# Side-chain replacements in a minibinder against a Xanthomonas DUF4097 protein

An exposed beta strand poses a chemical problem. Its backbone amides and carbonyls can already hydrogen bond to water, so a binder must offer equally good partners while fitting its side chains among the target's. Here the site is a stretch of strands and loops on a DUF4097 family beta strand repeat-containing protein from Xanthomonas.

Target sequence: MSSGRMTLGTVSGQLNAPAGASGLVAVESVSGDIRLDAGQVSQLRAQSVSGATALTVAWLAPGGSIAAESVSGTMTLGVPRNLSAALDVDVFSGDIRSVAGNVERREYGPGKHLKATLGAGNGDVKLESHSGSVRIDYTN

Starting minibinder, 67 residues: GPPSMRVVFDGPVESVEQVPEDPDDPFVTFPAVDDGSYVRALRDDVASSSAELLPDGSAEVRIDFVD

In silico complex, binder last:
């Protein structure tokens, strides 16, 4: 099994990881932008204050997880059409755009959420933002 | 197969050098001084690694993982 623990981070820089990240991957930013094209992940975790974070994943292990949070940074996640995961997205004052699931306003108070089951639902994808927007696209 | 990871610090970057080895630190780490950028990976997974300043002012870190 090719697994590792790797972390990419920045305060104000711009990072581009176009290939090779896999296994247990963490991404963190204050105001810099990060683009990461990951391969096969068991856990992908991303945290941002105001930097934009653009992630793709080629494959998510069964029982694996993708979790991303931001305060105001925009988050984009690209997944393959055959992704198997439960999807859970929450924003307070930002927007959600997704190729899967329906965006719903909260009954009380501001905010939008989206829940969907992709494929067999074997993994988990959770995206949260306060005022950033969240976008989920297919990579193929 | 054994992947190789590339990470580009878009720069301009003044320097990027591997943090010296420390027995209490299980990671290989490449920090950039200017903007707080860094890459790190678990040492036991790394076969080789390097960093290079590029002519356009960016830097590239490459990490080759064990098979």
């Amino acid at each position: 099994m090719s697994s590792g623990r790797m972390t990419l981070g920045t305060v104000s820089g711009q990072l581009n990881a176009p290939a090779g990240a896999s296994g247990l991957v963490a991404v963190e930013s204050v105001s810099g932008d990060i683009r990461l094209d990951a391969g096969q992940v068991s856990q992908l975790r991303a945290q941002s204050v105001s930097g934009a974070t653009a992630l793709t994943v080629a494959w998510l292990a069964p029982g694996g997880s993708i979790a991303a949070e931001s305060v105001s940074g925009t988050m984009t996640l690209g997944v393959p059409r055959n992704l198997s995961a439960a999807l859970d997205v929450d924003v307070f004052s930002g927007d959600i755009r997704s190729v899967a699931g329906n965006v719903e306003r909260r009954e009380y108070g501001p905010g939008k959420h989206l829940k969907a089951t992709l494929g067999a639902g074997n993994g988990d994808v959770k995206l949260e933002s306060h005022s950033g927007s969240v976008r989920i696209d297919y990579t193929n | 197969g054994p992947p190789s990871m590339r990470v580009v610090f878009d720069g301009p970057v003044e320097s990027v050098e591997q943090v010296p080895e420390d027995p209490d630190d299980p990671f290989v780490t490449f920090p950039a001084v200017d903007d707080g950028s860094y890459v790190r990976a678990l040492r036991d997974d790394v076969a080789s690694s390097s960093a290079e300043l590029l002519p356009d002012g960016s830097a590239e870190v490459r990490i080759d993982f064990v098979d």

All structures and binding effects here are computed estimates that would need confirming by experiment.

In the starting model, binder strand 1 runs along the target from Gln14 to Ala21, while binder strand 3 and the loop before it follow the target from Arg5 to Gly13. Each candidate is built on the running best, initially the starting design, and compared with it.

## Candidate 1: Y38P and L42D

Binder Tyr38 lies across target Thr7, Leu8 and Gly9, pairs its backbone with Gly9 and hydrogen bonds to Glu28. Binder Leu42, also in strand 3, rests against target Arg5 and pairs with its backbone. With Y38P and L42D, the predicted outcome for binding is a steep decline.

The complex cannot be modelled reliably. Proline lacks an amide hydrogen and may interrupt strand pairing, though the aspartate could also contribute.

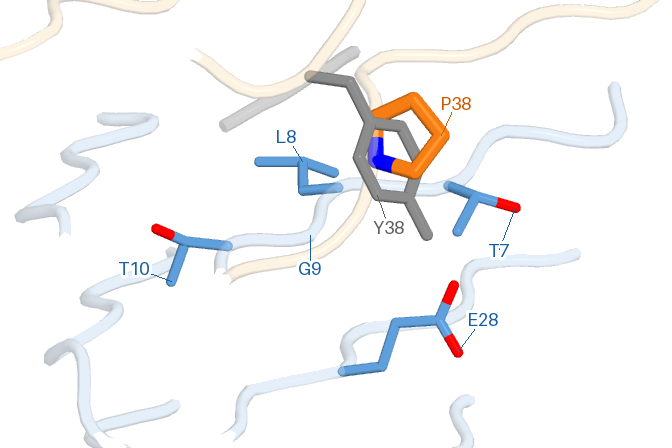
Y38P laid onto the earlier pose near target Thr7, Leu8, Gly9, Thr10 and Glu28, with the old side chain gray, the new one orange and target residues blue. Each close-up shows one of several predicted models, with close polar atoms joined by dashes; the text follows the consensus of the predictions, so the two can differ.

## Candidate 2: S37P and A41R

In strand 3, binder Ser37 hydrogen bonds to target Thr10 and touches Leu15, while binder Ala41 only grazes target Arg5 and Met6. In silico, S37P with A41R should greatly lower affinity.

No dependable arrangement emerges. Proline removes the hydroxyl and constrains the strand, and arginine brings positive charge near target Arg5. Either could be responsible.

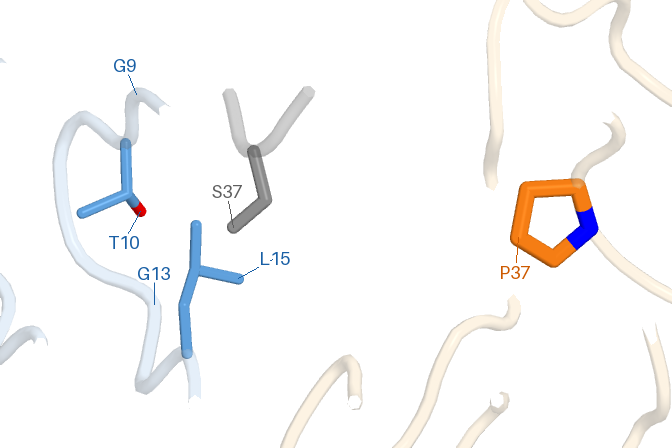
S37P laid onto the earlier pose near target Gly9, Thr10, Gly13 and Leu15.

## Candidate 3: D10Y and S37T

Binder Asp10, in a loop, contacts target Gln14 and pairs with its backbone; binder Ser37 meets target Thr10 and Leu15. For the D10Y and S37T variant, modelled binding deteriorates sharply.

Both positions keep their partners. Tyr10 adds a hydrogen bond to target Asn16, Thr37 sits closer against target Thr10, and binder Val39 reaches target Leu8. These added contacts do not explain the loss.

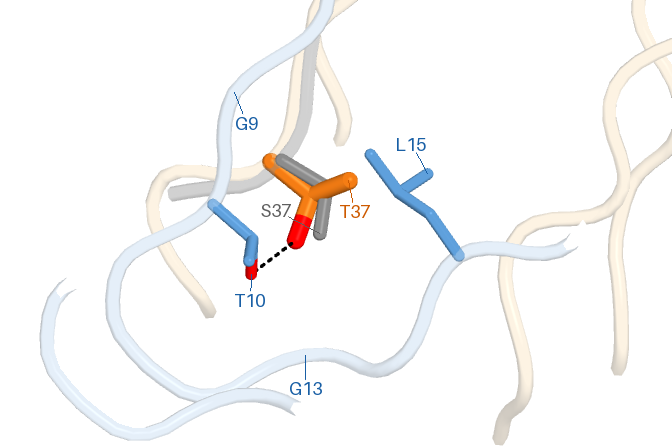
S37T with target Gly9, Thr10, Gly13 and Leu15.

## Candidate 4: V8A

Binder Val8, in strand 1, forms a backbone hydrogen bond with target Asn16. The predicted effect of V8A on binding is negative.

Alanine keeps that bond, but the one between binder Arg6 and target Ala19 disappears. Valine's branched side chain favors an extended backbone, so it may help hold the neighboring residues in place.

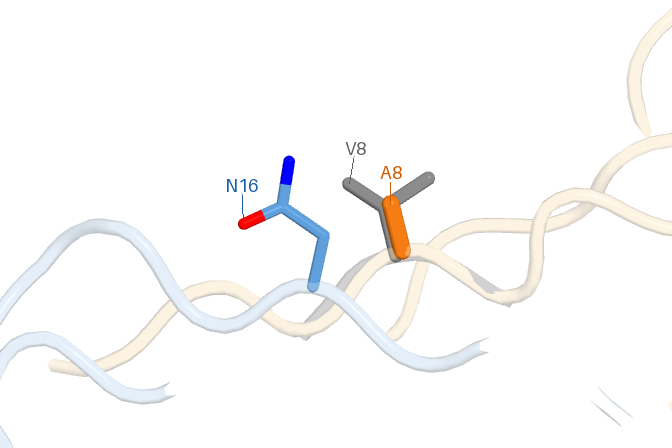
V8A with target Asn16.

## Candidate 5: D35E

The loop backbone at binder Asp35 hydrogen bonds to target Thr10, Val11 and Ser12, and the residue nestles against Gly13. When D35E is made, the computed outcome is a large decline in binding.

The binder's placement becomes uncertain. Since the charge is unchanged, the extra methylene is the likely difficulty: a longer side chain may not suit this meeting of loops.

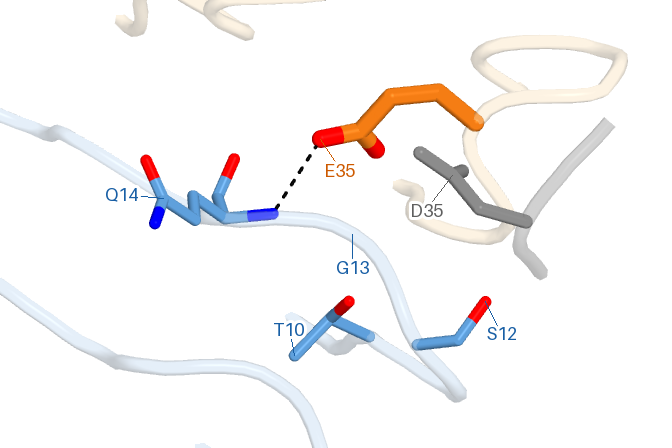
D35E with target Thr10, Ser12, Gly13 and Gln14.

## Candidate 6: F9S

Binder Phe9, in strand 1, leans on target Leu15. In silico, F9S should weaken affinity severely.

The model gives no trustworthy complex. Serine is small and polar, and probably cannot replace the nonpolar cover that the ring gives the leucine.

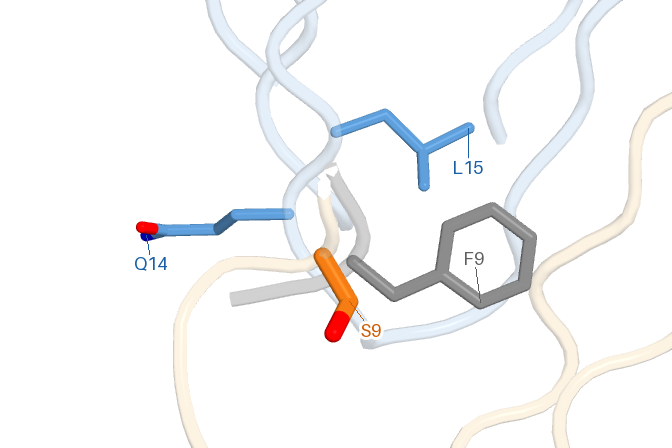
F9S with target Gln14 and Leu15.

## Candidate 7: S37N

Binder Ser37 sits between its hydrogen-bond partner, target Thr10, and target Leu15. For the S37N variant, binding is expected to deteriorate greatly.

Asparagine retains both contacts and also touches target Gly13. The contacts alone do not account for the result, although a larger polar group may be costly to fit here.

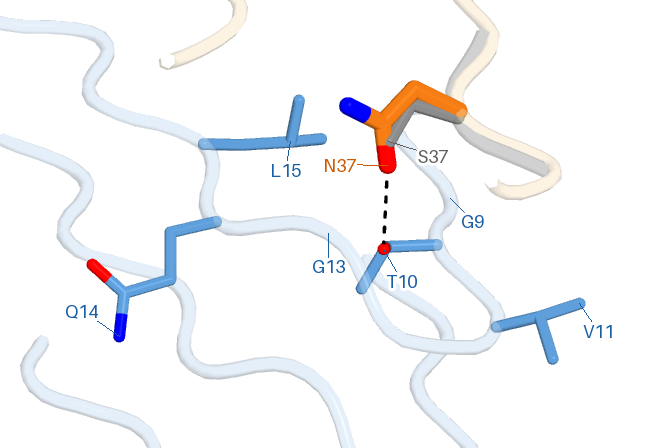
S37N with target Gly9, Thr10, Val11, Gly13, Gln14 and Leu15.

## Candidate 8: M5R and Y38N

Binder Met5, in strand 1, lies against target Met6, Gly20 and Ala21. Binder Tyr38 covers target Thr7 to Gly9 and bonds to Glu28. The computed effect of M5R with Y38N on binding is strongly negative.

No credible docking is found. Charge enters a largely nonpolar patch and an aromatic surface is lost, but the two effects cannot be separated.

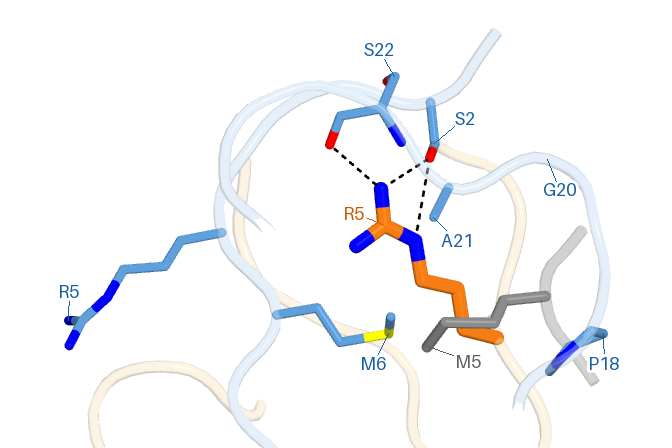
M5R with target Ser2, Arg5, Met6, Pro18, Gly20, Ala21 and Ser22.

## Candidate 9: V7T and D35L

Binder Val7, in strand 1, touches target Leu8, and binder Asp35 holds the target from Thr10 to Gly13. After V7T and D35L, the predicted outcome is a major decline in binding.

The geometry of the complex is unresolved. Threonine places a hydroxyl beside a leucine, while Leu35 brings nonpolar bulk to a backbone-bonded loop. Both are plausible mismatches.

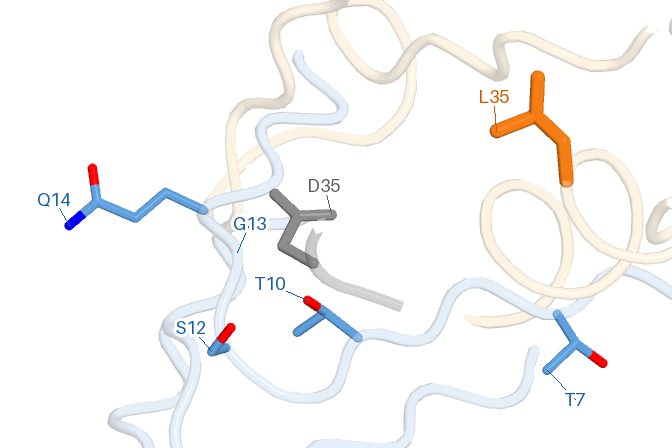
D35L laid onto the earlier pose near target Thr7, Thr10, Ser12, Gly13 and Gln14.

## Candidate 10: F9Q and S37T

Binder Phe9 and Ser37 both contact target Leu15, and the serine also bonds to target Thr10. In silico, F9Q with S37T should lower affinity substantially.

The binder has no well-supported position. Losing the ring could suffice, as with F9S, but threonine's added methyl may also matter.

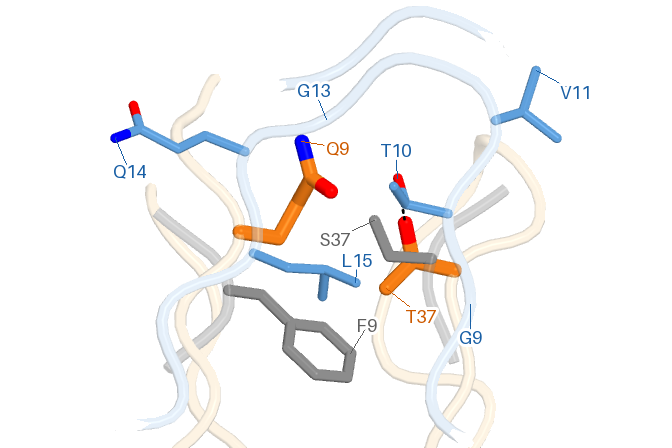
S37T and F9Q with target Gly9, Thr10, Val11, Gly13, Gln14 and Leu15.

## Candidate 11: L42K

Binder Leu42 meets target Arg5 through both backbone and side chain. For the L42K variant, predicted binding deteriorates markedly.

Lysine preserves the backbone bond but leaves Arg5 for target Ser3, and binder Ser37 settles against target Thr10. Repulsion between lysine and arginine, together with the lost nonpolar contact, is a reasonable explanation.

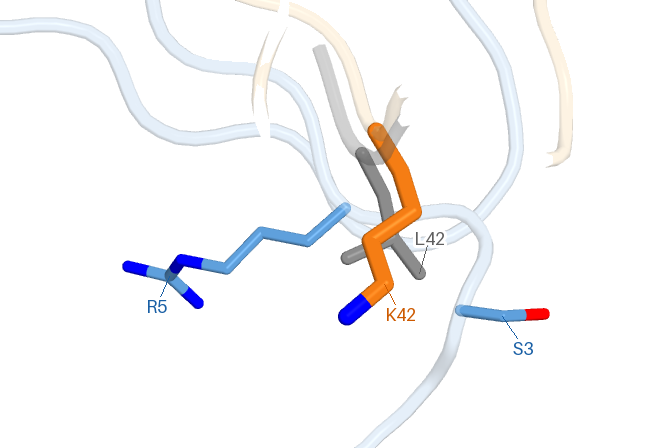
L42K with target Ser3 and Arg5.

## Candidate 12: R6Y and Y38H

Binder Arg6 pairs with the backbone of target Ala19, and binder Tyr38 with that of target Gly9, beside Thr7, Leu8 and Glu28. The modelled effect of R6Y with Y38H on binding is heavily negative.

Tyr6 now pairs with target Asn16 and touches Pro18, while His38 bonds to target Thr10 and Val11. Binder Met5 and Val39 reach target Leu8, Met5 leaves target Gly20, and binder Asp35 releases target Val11 and Ser12. The binder appears to have slid along the strands, though which replacement moves it is unclear.

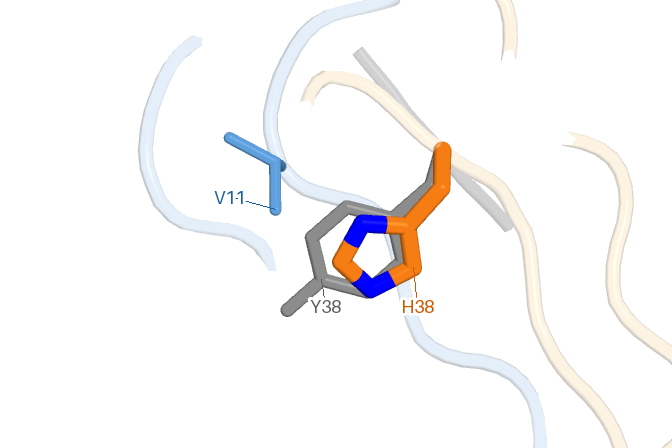
Y38H near target Val11, with the old binder laid onto the new pose.

## Candidate 13: S37V

Binder Ser37 offers a small hydroxyl side chain beside target Thr10 and Leu15. With S37V, the expected outcome for binding is a large decline.

The predicted placement is unreliable. Valine is branched and has no hydroxyl. Since asparagine keeps the hydrogen bond and also fares badly, size probably matters as well as polarity.

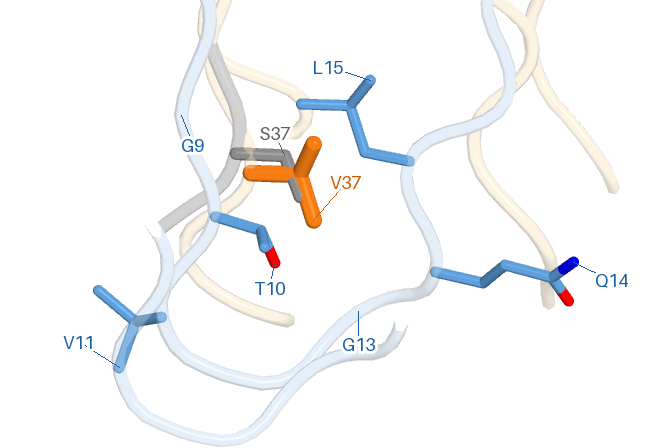
S37V with target Gly9, Thr10, Val11, Gly13, Gln14 and Leu15.

## Candidate 14: F9Y and F27P

Binder Phe9 contacts target Leu15, whereas binder Phe27, in strand 2, only brushes target Arg5. In silico, F9Y with F27P should reduce affinity sharply.

No convincing complex forms in the model. Proline may disturb the binder's own sheet, so this pair cannot show whether tyrosine alone is tolerated.

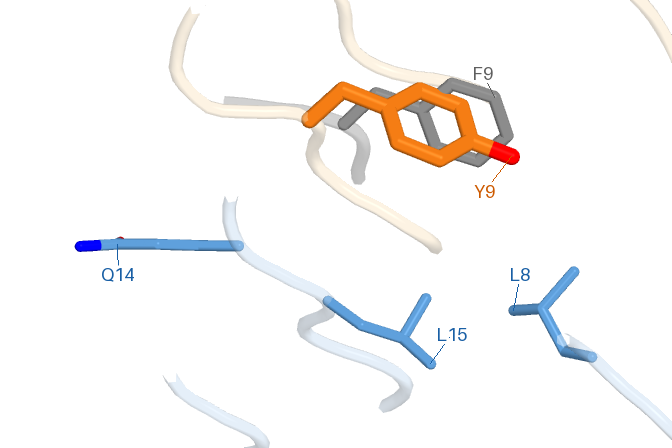
F9Y with target Leu8, Gln14 and Leu15.

## Candidate 15: A41V

Binder Ala41 makes only glancing contact with target Arg5 and Met6. For the A41V variant, predicted binding improves.

Valine rests firmly against target Met6. Binder Val7 also gains target Leu15, and binder Phe65 gains target Ser3. A modestly larger, nonpolar, strand-favoring residue probably fills space that alanine leaves open. A41V is carried forward in the running best.

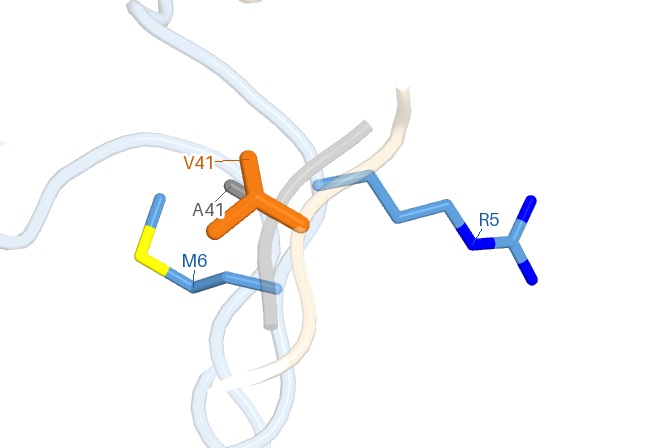
A41V with target Arg5 and Met6.

## Candidate 16: D35N and Y38F

Binder Asp35 engages target Thr10 to Gly13, and binder Tyr38 spans target Thr7 to Gly9 while reaching Glu28. The computed effect of D35N with Y38F on binding is positive.

Asn35 keeps the backbone bonds to target Val11 and Ser12 and the contact with Gly13, but not the bond to Thr10. Phe38 retains the strand contacts and gives up target Glu28. Binder Phe65 leaves target Ser3. Lost contacts do not explain a gain; perhaps removing a charge and a hydroxyl, while preserving shape, makes shedding water easier. Neither replacement can be credited alone, and both join A41V in the running best.

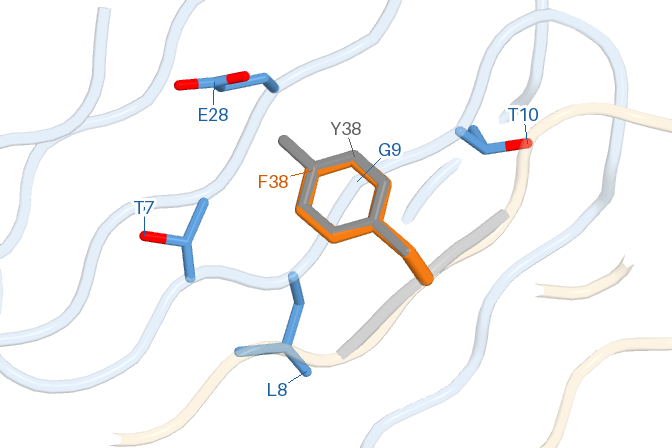
Y38F with target Thr7, Leu8, Gly9, Thr10 and Glu28.

## Candidate 17: M5E and R6H

Binder Met5 touches target Met6, Gly20 and Ala21, and binder Arg6 pairs with target Ala19. Following M5E and R6H, the predicted outcome for binding is a steep decline.

Glu5 contacts target Met6, Ala17 and Ala19 and bonds to the backbone from Ala19 to Ala21. His6 touches target Pro18 but loses the Ala19 pairing. Binder Gly36 gains a backbone bond to target Val11, while binder Phe65 loses target Met6. The new bonds may not repay the cost of enclosing a carboxylate and disturbing the strand.

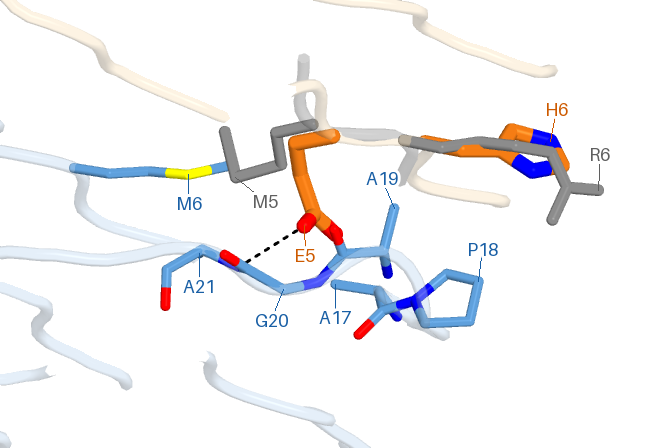
M5E and R6H with target Met6, Ala17, Pro18, Ala19, Gly20 and Ala21.

## Candidate 18: V7T and S37D

In the running best, binder Val7 touches target Leu8 and Leu15, and binder Ser37 bonds to target Thr10. In silico, V7T with S37D should greatly lower affinity.

The binding mode is left in doubt. A hydroxyl among leucines and a larger, charged residue at position 37 could each be unfavorable.

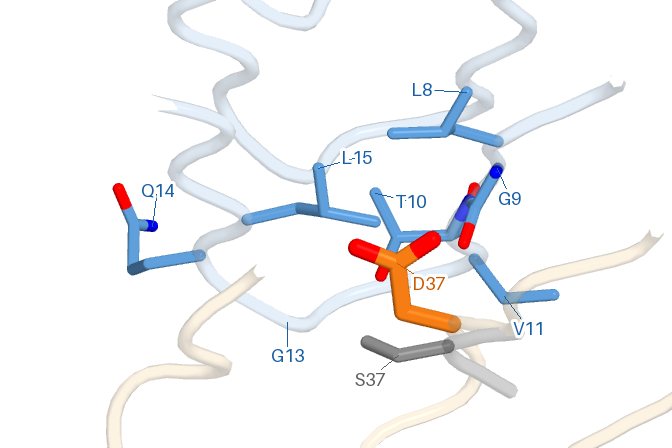
S37D laid onto the earlier pose near target Leu8, Gly9, Thr10, Val11, Gly13, Gln14 and Leu15.

## What the target wants from a binder

The overall best design is candidate 16, carrying D35N, Y38F and A41V. Its modelled interface is confident, and it is predicted to bind far better than the start.

Final sequence: GPPSMRVVFDGPVESVEQVPEDPDDPFVTFPAVDNGSFVRVLRDDVASSSAELLPDGSAEVRIDFVD

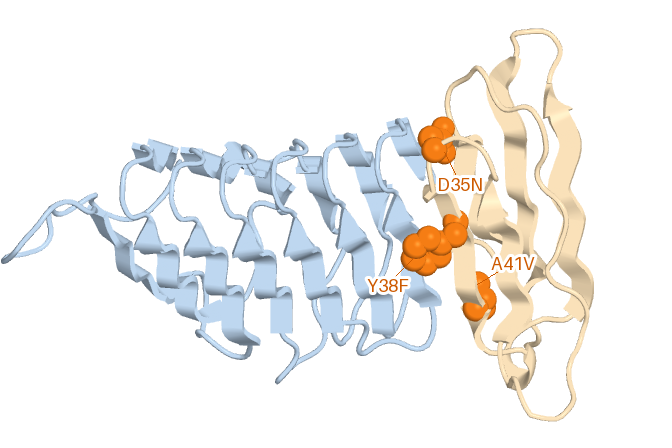
The final complex, with the target pale blue, the binder pale orange and side chains that differ from the start as orange spheres.

The predictions favor a binder that pairs its backbone with both sides of the site. Binder positions 6, 8 and 10 meet target Ala19, Asn16 and Gln14, while positions 35, 38, 40 and 42 meet target Val11 and Ser12, Gly9, Thr7 and Arg5. At position 8, valine is preferred to alanine.

They also favor nonpolar cover: binder Met5, Val41 and Phe65 around target Met6, and binder Val7, Phe9 and Phe38 around target Leu8 and Leu15. Beside target Arg5, binder Leu42 supplies nonpolar contact, and binder Asp45 forms a salt bridge in the final model. Position 37 does best with serine's small hydroxyl, and position 35 with a short polar side chain, asparagine having been tested only together with Phe38.

The predictions argue against lengthening residue 35, enlarging residue 37, putting serine at 9 or placing lysine at 42. Strand prolines, charge at position 5 and threonine at 7 also look unfavorable, though these appear only in paired replacements. Extra hydrogen bonds do not by themselves improve predicted binding; the favored designs preserve strand pairing and make small adjustments to side-chain shape and polarity.